Biochemist: Which surface of the target does this nanobody cover?

Structural biologist: A mostly helical patch on an ArsR family transcriptional regulator from Halorussus, where leucines, valines and alanines lie beside a glutamate and an arginine. All structures and binding effects here come from computer prediction, not laboratory measurement.

Biochemist: The target sequence is: MSRDPPHDADGDAPSVERTLRVLAADRRRETLSFLFDYDGDAVAVEELAEEVADGDATERTYQSLHHAHLPKLDDAGIVSYERRDERVSLAGDQSRVEELLAAADTVSN

The starting nanobody, numbered sequentially rather than by an antibody scheme, is: DVQLQESGGGSVQAGGSLTLSCTASGLNVKNRFMGWYRQAPGKERELIATIVTPSFIYYKDSVQGRFIITRDNTGDNTKSTVTLQMNRLKPEDTAVYYCNTFDIFLNRDTWGQGTRVTVSS

The two are predicted to dock like this:
């Protein structure tokens, strides 16, 4: 019986390259910024979509999160996306992702 | 599909400067992730600079402060040019430099053919 492939080798954080590619999409950065500031554990995808949507685009935002962005964040090991329950949380310690995301906010000086 | 055209490599003495250019052509290229990688002999290819967003630029520590990446989307969605200004070059910077574009929705890479940079002591 084969074991699960090792995605997160011992103490190896996702590569900087992989993280930067994830952060290149505006929607993914918005999602992560919300999750880093969220006091709870997991958030419903509908609630997330309402918080990050532009104006009346909540349904379109929900569809893109559900079908594209959250699966890609989950595949990268950055979030845990429970598709059945439609809930998402940060996948463990994402301090490196948070540091890279915060670096984007300081460019305006 | 996207096509990449690289230029600007060559040989220079340590302390010198070179500028690399990469033009991506195709549909919606201005929205693609673009970056510069390099591969020294016997080593793996590594990301050295990319513009993640207009306000977030990444440099590998070994080039921080010496290399400057810029991007010019010349007013339409079909061409984007990324330029790498390499200053105070060191022999350790000797490598083949590759332009890359990455479609963040399809997870597909396109690579340039490579541009040799040689820095002599």
């Amino acid at each position: 019986m084969s074991r699960d492939p090792p995605h997160d080798a011992d103490g190896d954080a996702p590569s900087v390259e992989r993280t930067l590619r994830v952060l290149a999409a505006d929607r993914r950065r918005e999602t992560l910024s919300f999750l880093f500031d969220y006091d709870g554990d997991a958030v419903a995808v509908e609630e997330l979509a309402e918080e990050v949507a532009d104006g009346d685009a909540t349904e379109r935002t929900y569809q893109s999160l559900h079908h594209a962005h959250l699966p890609k964040l989950d595949d990268a090991g950055i979030v845990s996306y429970e598709r059945r329950d439609e809930r998402v949380s940060l996948a463990g310690d994402q301090s490196r992702v948070e540091e890279l995301l915060a670096a984007a906010d300081t460019v305006s000086n | 599909d996207v096509q990449l055209q690289e230029s600007g490599g060559g040989s220079v003495q340590a302390g010198g400067s070179l500028t690399l250019s990469c033009t991506a052509s195709g549909l919606n290229v201005k929205n693609r992730f673009m970056g510069w990688y390099r591969q020294a002999p016997g080593k793996e290819r590594e990301l050295i600079a990319t513009i993640v967003t207009p306000s977030f630029i990444y440099y590998k520590d070994s080039v921080q402060g010496r290399f400057i990446i810029t991007r010019d989307n010349t007013g339409d969605n079909t061409k984007s040019t990324v330029t790498l200004q390499m200053n105070r070059l060191k022999p350790e910077d000797t490598a083949v430099y590759y332009c890359n574009t990455f479609d963040i929705f399809l997870n597909r890479d396109t690579w340039g053919q490579g541009t040799r940079v040689t820095v002599s002591s």

How do they meet?

Structural biologist: Target Leu20 lies against binder Phe33 in CDR1 and Val52, Phe56 and Tyr58 in CDR2. Target Arg21 is surrounded by binder Phe33, framework Tyr37, and Asn100, Phe102 and Asp109 in CDR3.

Biochemist: The first round changes binder threonine 53 to tyrosine and isoleucine 104 to lysine. Thr53 grazes target Arg29, and Ile104 rests on target Ala24 and Ala25. How does binding compare with the start?

Structural biologist: It is predicted to be far worse. No reliable pose emerges, though lysine's charge may suit the alanines poorly.

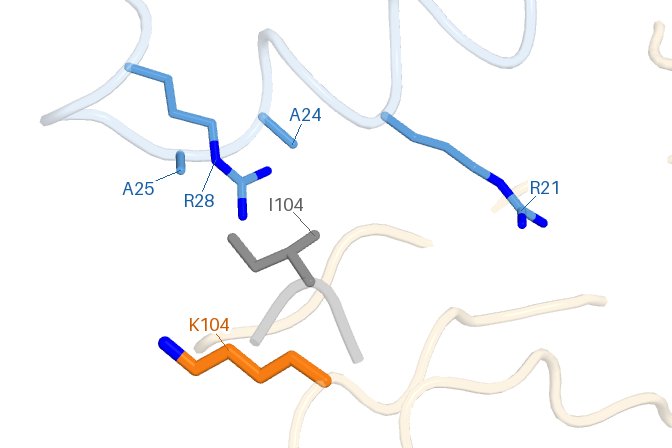
Isoleucine 104 to lysine, overlaid on the earlier pose, with the old side chain gray, the new orange, and target Arg21, Ala24, Ala25 and Arg28 blue. Dashes in these pictures mark polar contacts in a single prediction; the text counts only contacts that most of the models share.

Biochemist: Phe33 contacts target Leu20 and Arg21, and Tyr58 covers target Val16 and Leu20. What are phenylalanine 33 to glutamate and tyrosine 58 to histidine likely to do?

Structural biologist: Greatly diminish predicted binding. The binder's placement is uncertain, but both replacements are more polar and probably cover Leu20 poorly.

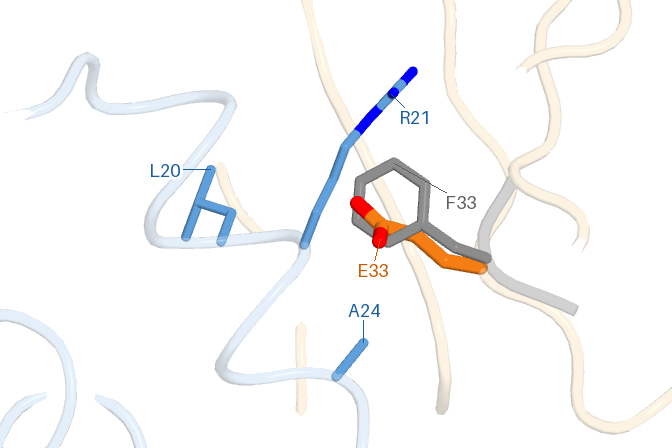
Phenylalanine 33 to glutamate, overlaid on the earlier pose, near target Leu20 and Arg21.

Biochemist: Is the binder worse after arginine 32 to threonine, serine 55 to aspartate and isoleucine 104 to leucine? Arg32 has no steady partner, Ser55 meets target Val107, and Ile104 the two alanines.

Structural biologist: Yes, it is predicted to bind worse. There is no dependable pose, but a charge beside the nonpolar valine may be costly.

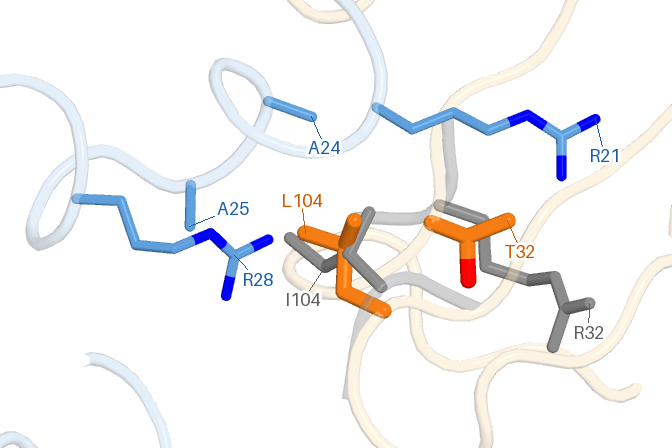
Isoleucine 104 to leucine and arginine 32 to threonine, with target Ala24, Ala25 and Arg28.

Biochemist: Are serine 55 to arginine and asparagine 100 to phenylalanine bad news? Ser55 sits against target Val107, and Asn100 hydrogen-bonds to target Arg21.

Structural biologist: Yes, predicted binding falls. The geometry is unresolved, but phenylalanine's side chain cannot make that hydrogen bond, and arginine may be too large at 55.

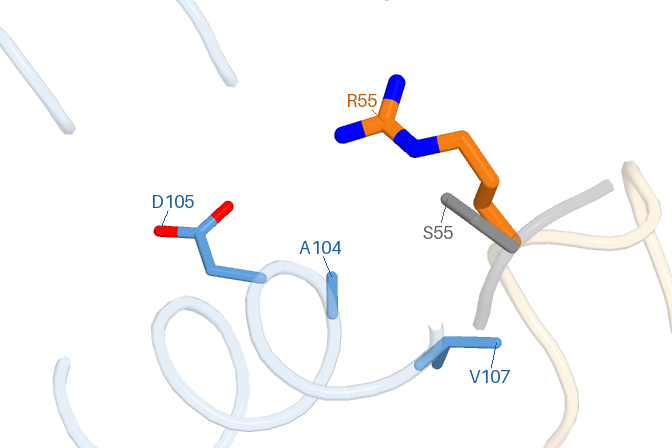
Serine 55 to arginine, overlaid on the earlier pose, near target Ala104, Asp105 and Val107.

Biochemist: Val52 presses on target Leu20, while Asn107 brushes target Lys72. Do valine 52 to methionine and asparagine 107 to leucine weaken the interaction?

Structural biologist: Yes, the modelled interaction weakens sharply. No clear pose forms; perhaps the longer methionine crowds the target helix.

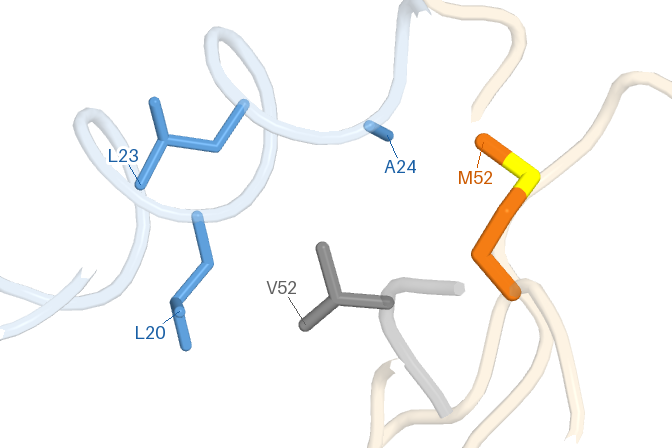
Valine 52 to methionine, overlaid on the earlier pose, near target Leu20, Leu23 and Ala24.

Biochemist: Is phenylalanine 33 to asparagine with phenylalanine 102 to histidine predicted to be an improvement? Both rings lie against target Arg21, and Phe33 also against Leu20.

Structural biologist: No, a step backward. The new contacts are uncertain, but broad nonpolar rings plausibly cradle the arginine better.

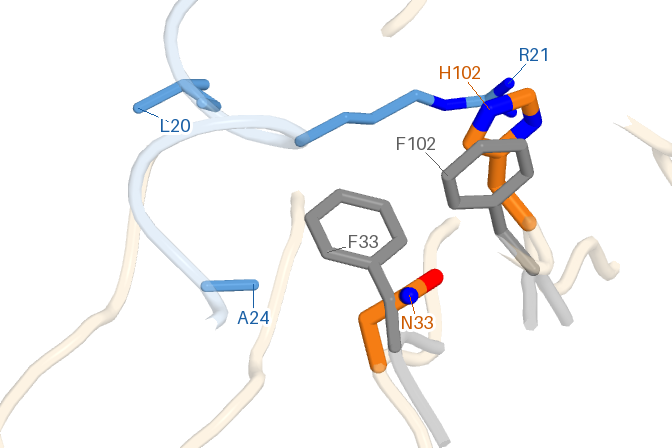
Phenylalanine 102 to histidine and phenylalanine 33 to asparagine, overlaid on the earlier pose, near target Leu20 and Arg21.

Biochemist: Thr53 skims target Arg29, Phe56 fits against target Leu20, Leu100, Ala103 and Ala104, and Asp109 forms a salt bridge with target Arg21. Following threonine 53 to phenylalanine, phenylalanine 56 to methionine and aspartate 109 to arginine, how does the binder compare?

Structural biologist: Far worse in prediction, so the start remains the running best. No pose is trustworthy, though a bulky positive residue could crowd and repel Arg21.

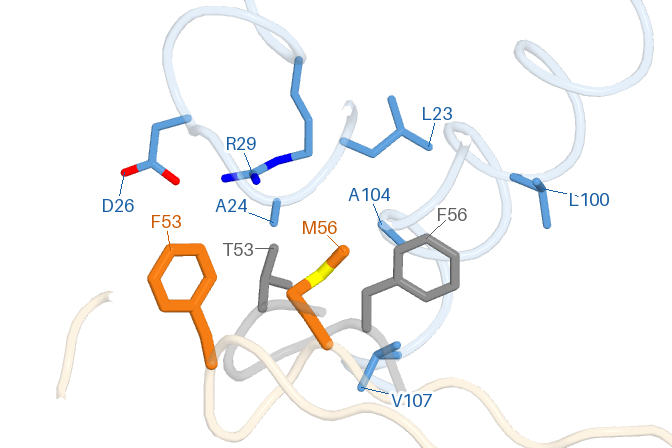
Phenylalanine 56 to methionine and threonine 53 to phenylalanine, overlaid on the earlier pose, near target Arg29, Leu100 and Ala104.

Biochemist: What are phenylalanine 56 to leucine and isoleucine 104 to threonine likely to do? Phe56 occupies that nonpolar patch, and Ile104 covers target Ala24 and Ala25.

Structural biologist: Enhance predicted binding, and both carry forward. The pose shifts, with Leu56 against target Leu100 and Thr104 lightly touching target Arg21, Arg28 and Lys72. A small polar residue may suit those charged neighbours, but either mutation could be responsible.

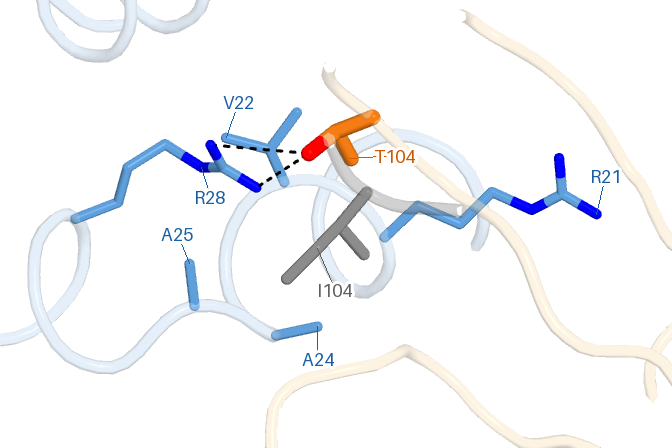
Isoleucine 104 to threonine, with target Arg21, Ala24, Ala25 and Arg28.

Biochemist: Is the binder worse after phenylalanine 102 to tyrosine and aspartate 109 to phenylalanine? Both originals engage target Arg21, by packing and by charge respectively.

Structural biologist: Yes, it is computed to bind much worse. It finds no convincing placement, possibly because of added bulk around Arg21.

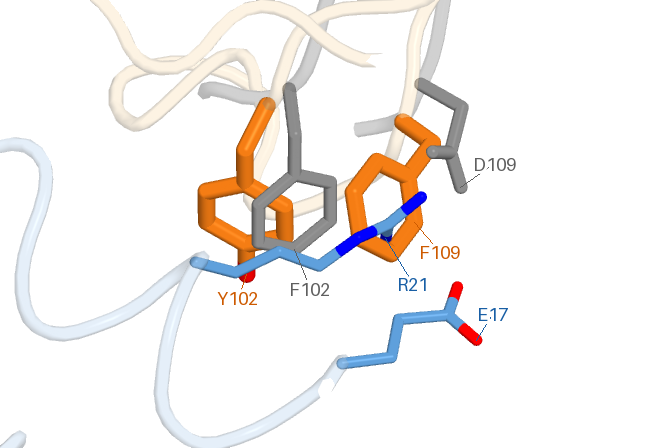
Phenylalanine 102 to tyrosine and aspartate 109 to phenylalanine, overlaid on the earlier pose, near target Glu17 and Arg21.

Biochemist: Val52 now meets target Leu20 and Ala24, Pro54 has no consistent contact, and Leu56 meets target Leu100. Are valine 52 to proline, proline 54 to phenylalanine and leucine 56 to arginine bad news?

Structural biologist: Yes, very bad for predicted binding. The pose is undetermined; relocating a proline may distort CDR2, and arginine brings charge to a nonpolar patch.

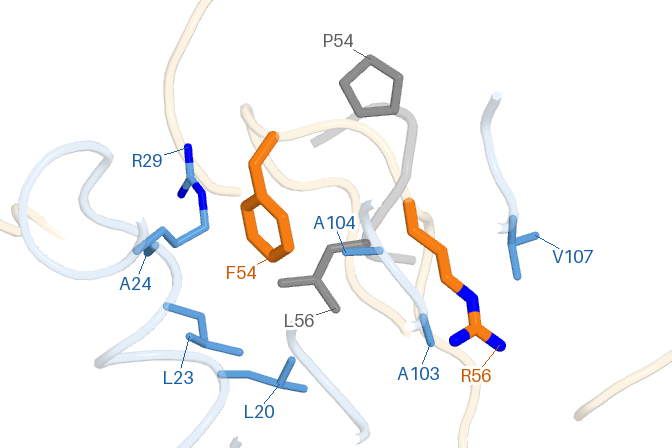
Leucine 56 to arginine and proline 54 to phenylalanine, with target Leu20, Leu23, Ala104 and Val107.

Biochemist: Do serine 55 to glycine and asparagine 107 to aspartate weaken the interaction? Ser55 now rests on target Ala104, and Asn107 lacks a steady partner.

Structural biologist: No, the predicted interaction tightens, making this the running best. Asp107 forms a salt bridge with target Lys72, Gly55 skims target Ala103, Ala104 and Asn109, and binder Val52 gains target Leu23. Both charge pairing and reduced bulk may help.

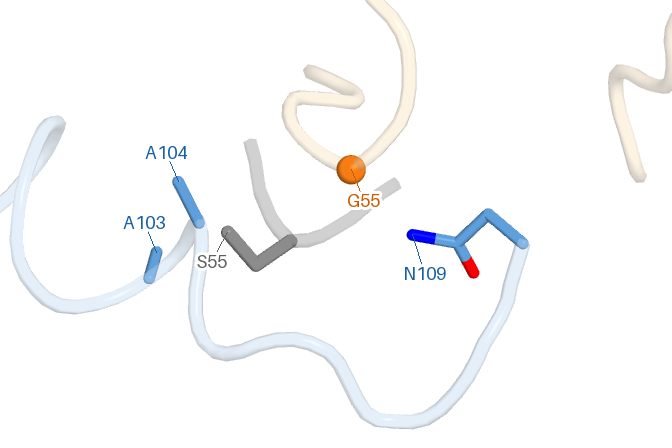
Serine 55 to glycine, with target Ala103, Ala104 and Asn109.

Biochemist: Are arginine 32 to threonine, arginine 108 to glutamate and aspartate 109 to serine a predicted improvement? Neither arginine holds a contact, while Asp109 pairs with target Arg21.

Structural biologist: Yes, an improvement, and all are kept. Thr32 grazes target Ala24, Ser109 only brushes Arg21, and Glu108 has no steady partner. The pose shifts: binder Lys30 makes a backbone-to-backbone hydrogen bond with target Asp26, and binder Thr50 meets target Leu20. Meanwhile Val52 leaves target Leu20 and Leu23, and Phe33 leaves target Ala24. The new seating may outweigh the lost salt bridge, though the contacts don't reveal which mutation causes it.

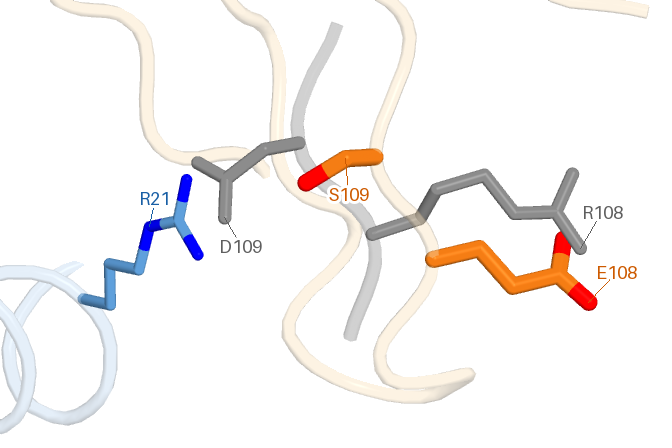
Aspartate 109 to serine and arginine 108 to glutamate, with target Arg21.

Biochemist: Gly55 lightly touches target Ala103, Ala104 and Val107, and Asp107 pairs with target Lys72. Following glycine 55 to asparagine and aspartate 107 to asparagine, how does the binder compare with the running best?

Structural biologist: It is predicted to bind far worse. Asn55 grazes target Ala104 and Asp105, the salt bridge disappears, and the binder shifts, losing target Asp26. Removing the charge and enlarging position 55 could each contribute.

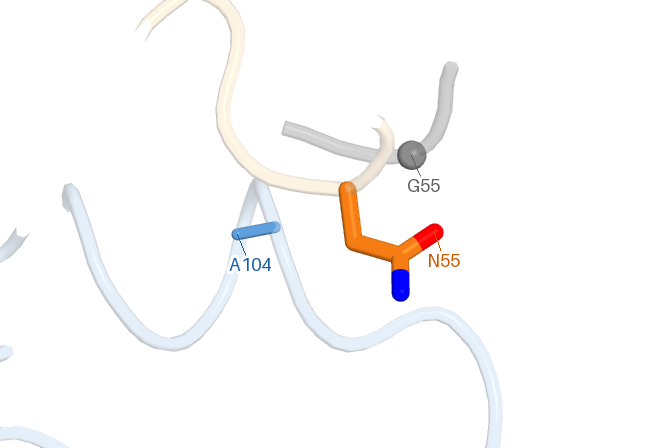
Glycine 55 to asparagine near target Ala104, with the old binder overlaid on the new pose.

Biochemist: What are lysine 30 to asparagine and valine 52 to tryptophan likely to do? Lys30 holds target Asp26, and Val52 now lies against target Arg29.

Structural biologist: Diminish expected binding severely. With no credible pose, I can only suspect that tryptophan is too big there.

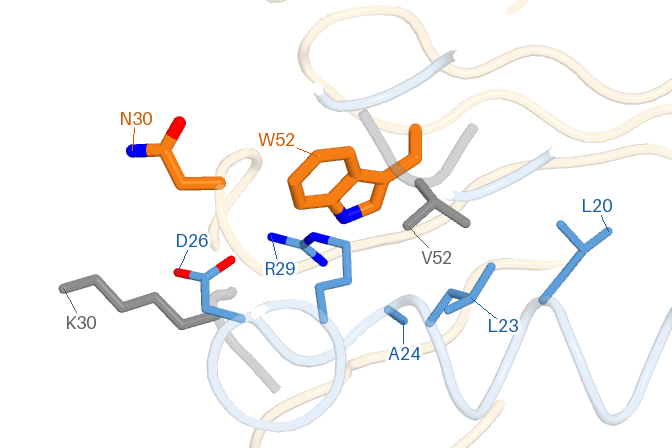
Valine 52 to tryptophan and lysine 30 to asparagine, with target Leu20, Asp26 and Arg29.

Biochemist: Is the binder worse after valine 52 to isoleucine and threonine 104 to glutamine? Val52 contacts target Arg29, and Thr104 has a backbone hydrogen bond with target Arg28.

Structural biologist: Yes, much worse by prediction. In a shifted pose, Ile52 meets target Leu20 and Ala24, and Gln104 merely skims target Ala24, Arg28 and Lys72. Hydrogen bonds from Lys30 to target Asp26 and Tyr37 to target Arg21 vanish, suggesting that the larger side chains unseat the binder.

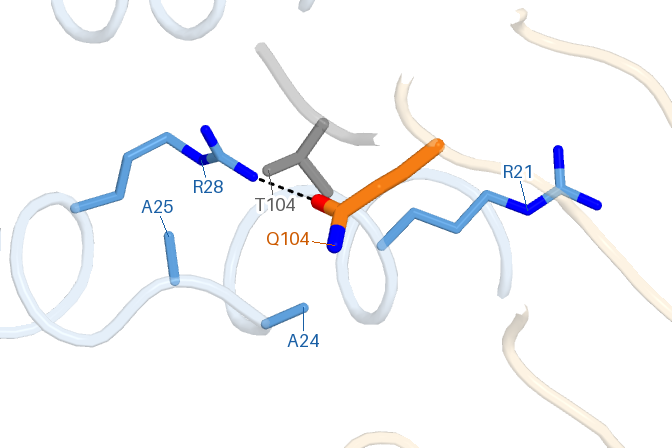
Threonine 104 to glutamine, with target Arg21, Ala24 and Arg28.

Biochemist: Are phenylalanine 33 to arginine and phenylalanine 102 to aspartate bad news? Both rings still adjoin target Arg21, with Phe33 also on Leu20.

Structural biologist: Yes, computed binding drops steeply, and no pose is well defined. Aspartate could in principle pair with Arg21, but charged residues apparently cannot replace the aromatic packing.

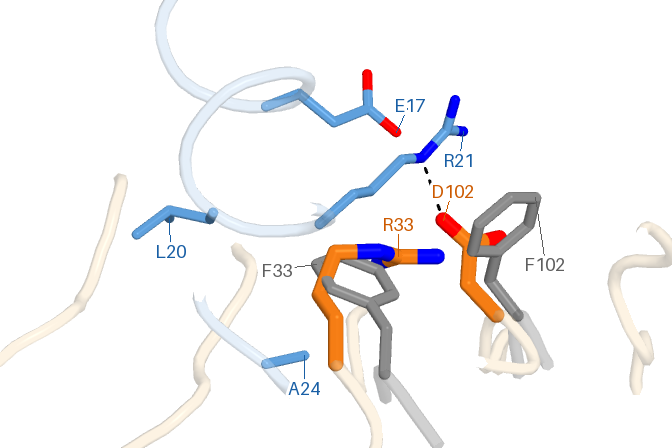
Phenylalanine 33 to arginine and phenylalanine 102 to aspartate, with target Glu17, Leu20 and Arg21.

Biochemist: Asn31 brushes target Ala24, Ala25 and His69, and Gly55 skims target Ala103, Ala104 and Val107. Do asparagine 31 to proline and glycine 55 to arginine weaken the interaction?

Structural biologist: Yes, it is predicted to weaken. Arg55 hydrogen-bonds to target Thr106, Pro31 grazes target Ala24, and Thr104 settles against that alanine. However, Lys30 loses target Asp26, and Val52 trades target Arg29 for Leu20 and Ala24. The losses seem to outweigh the gains.

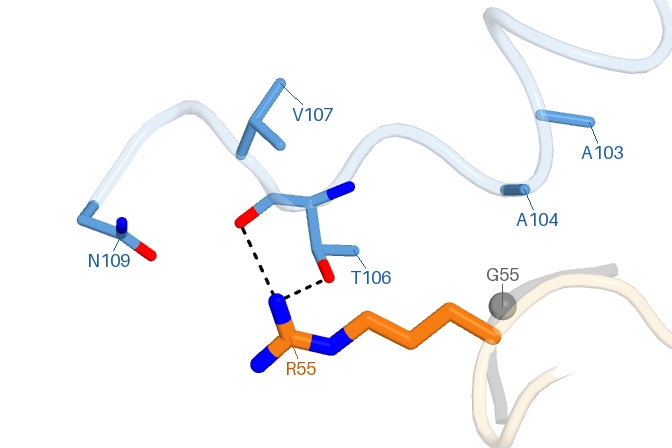
Glycine 55 to arginine, with target Ala104, Thr106 and Val107.

Biochemist: Which design is best overall?

Structural biologist: The one from round twelve, predicted to bind far better than the start, with a confidently modelled interface. It carries Thr32, Gly55, Leu56, Thr104, Asp107, Glu108 and Ser109.

Its sequence is: DVQLQESGGGSVQAGGSLTLSCTASGLNVKNTFMGWYRQAPGKERELIATIVTPGLIYYKDSVQGRFIITRDNTGDNTKSTVTLQMNRLKPEDTAVYYCNTFDTFLDESTWGQGTRVTVSS

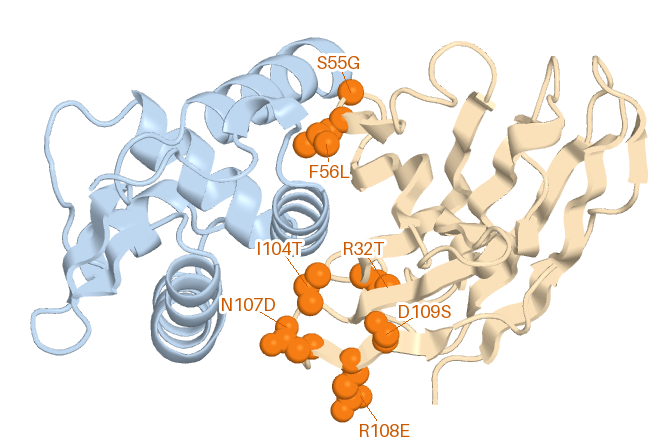
The final complex, with the target pale blue, the binder pale orange, and side chains that differ from the start as orange spheres.

Biochemist: So what does this target want from a binder?

Structural biologist: The predictions favor aromatic cover over target Val16, Leu20 and Arg21, from binder Phe33, Tyr58 and Phe102. Binder Tyr37 and Asn100 add hydrogen bonds to Arg21, Tyr37 and Leu47 engage target Glu17, and Thr50 helps cover Leu20.

Around that core, they favor an acid at binder 107 facing target Lys72, leucine at 56 against target Leu100, and compact residues at binder 52, 55, 104 and 109. The preferred pose has backbone hydrogen bonds from binder Lys30, Thr104 and Phe105 to target Asp26, Arg28 and Lys72, respectively.

They disfavor polar or charged replacements for the core rings, extra bulk at the compact positions, and losing the Asp26 contact. Because every round combines mutations, these preferences are inferred from patterns rather than isolated effects.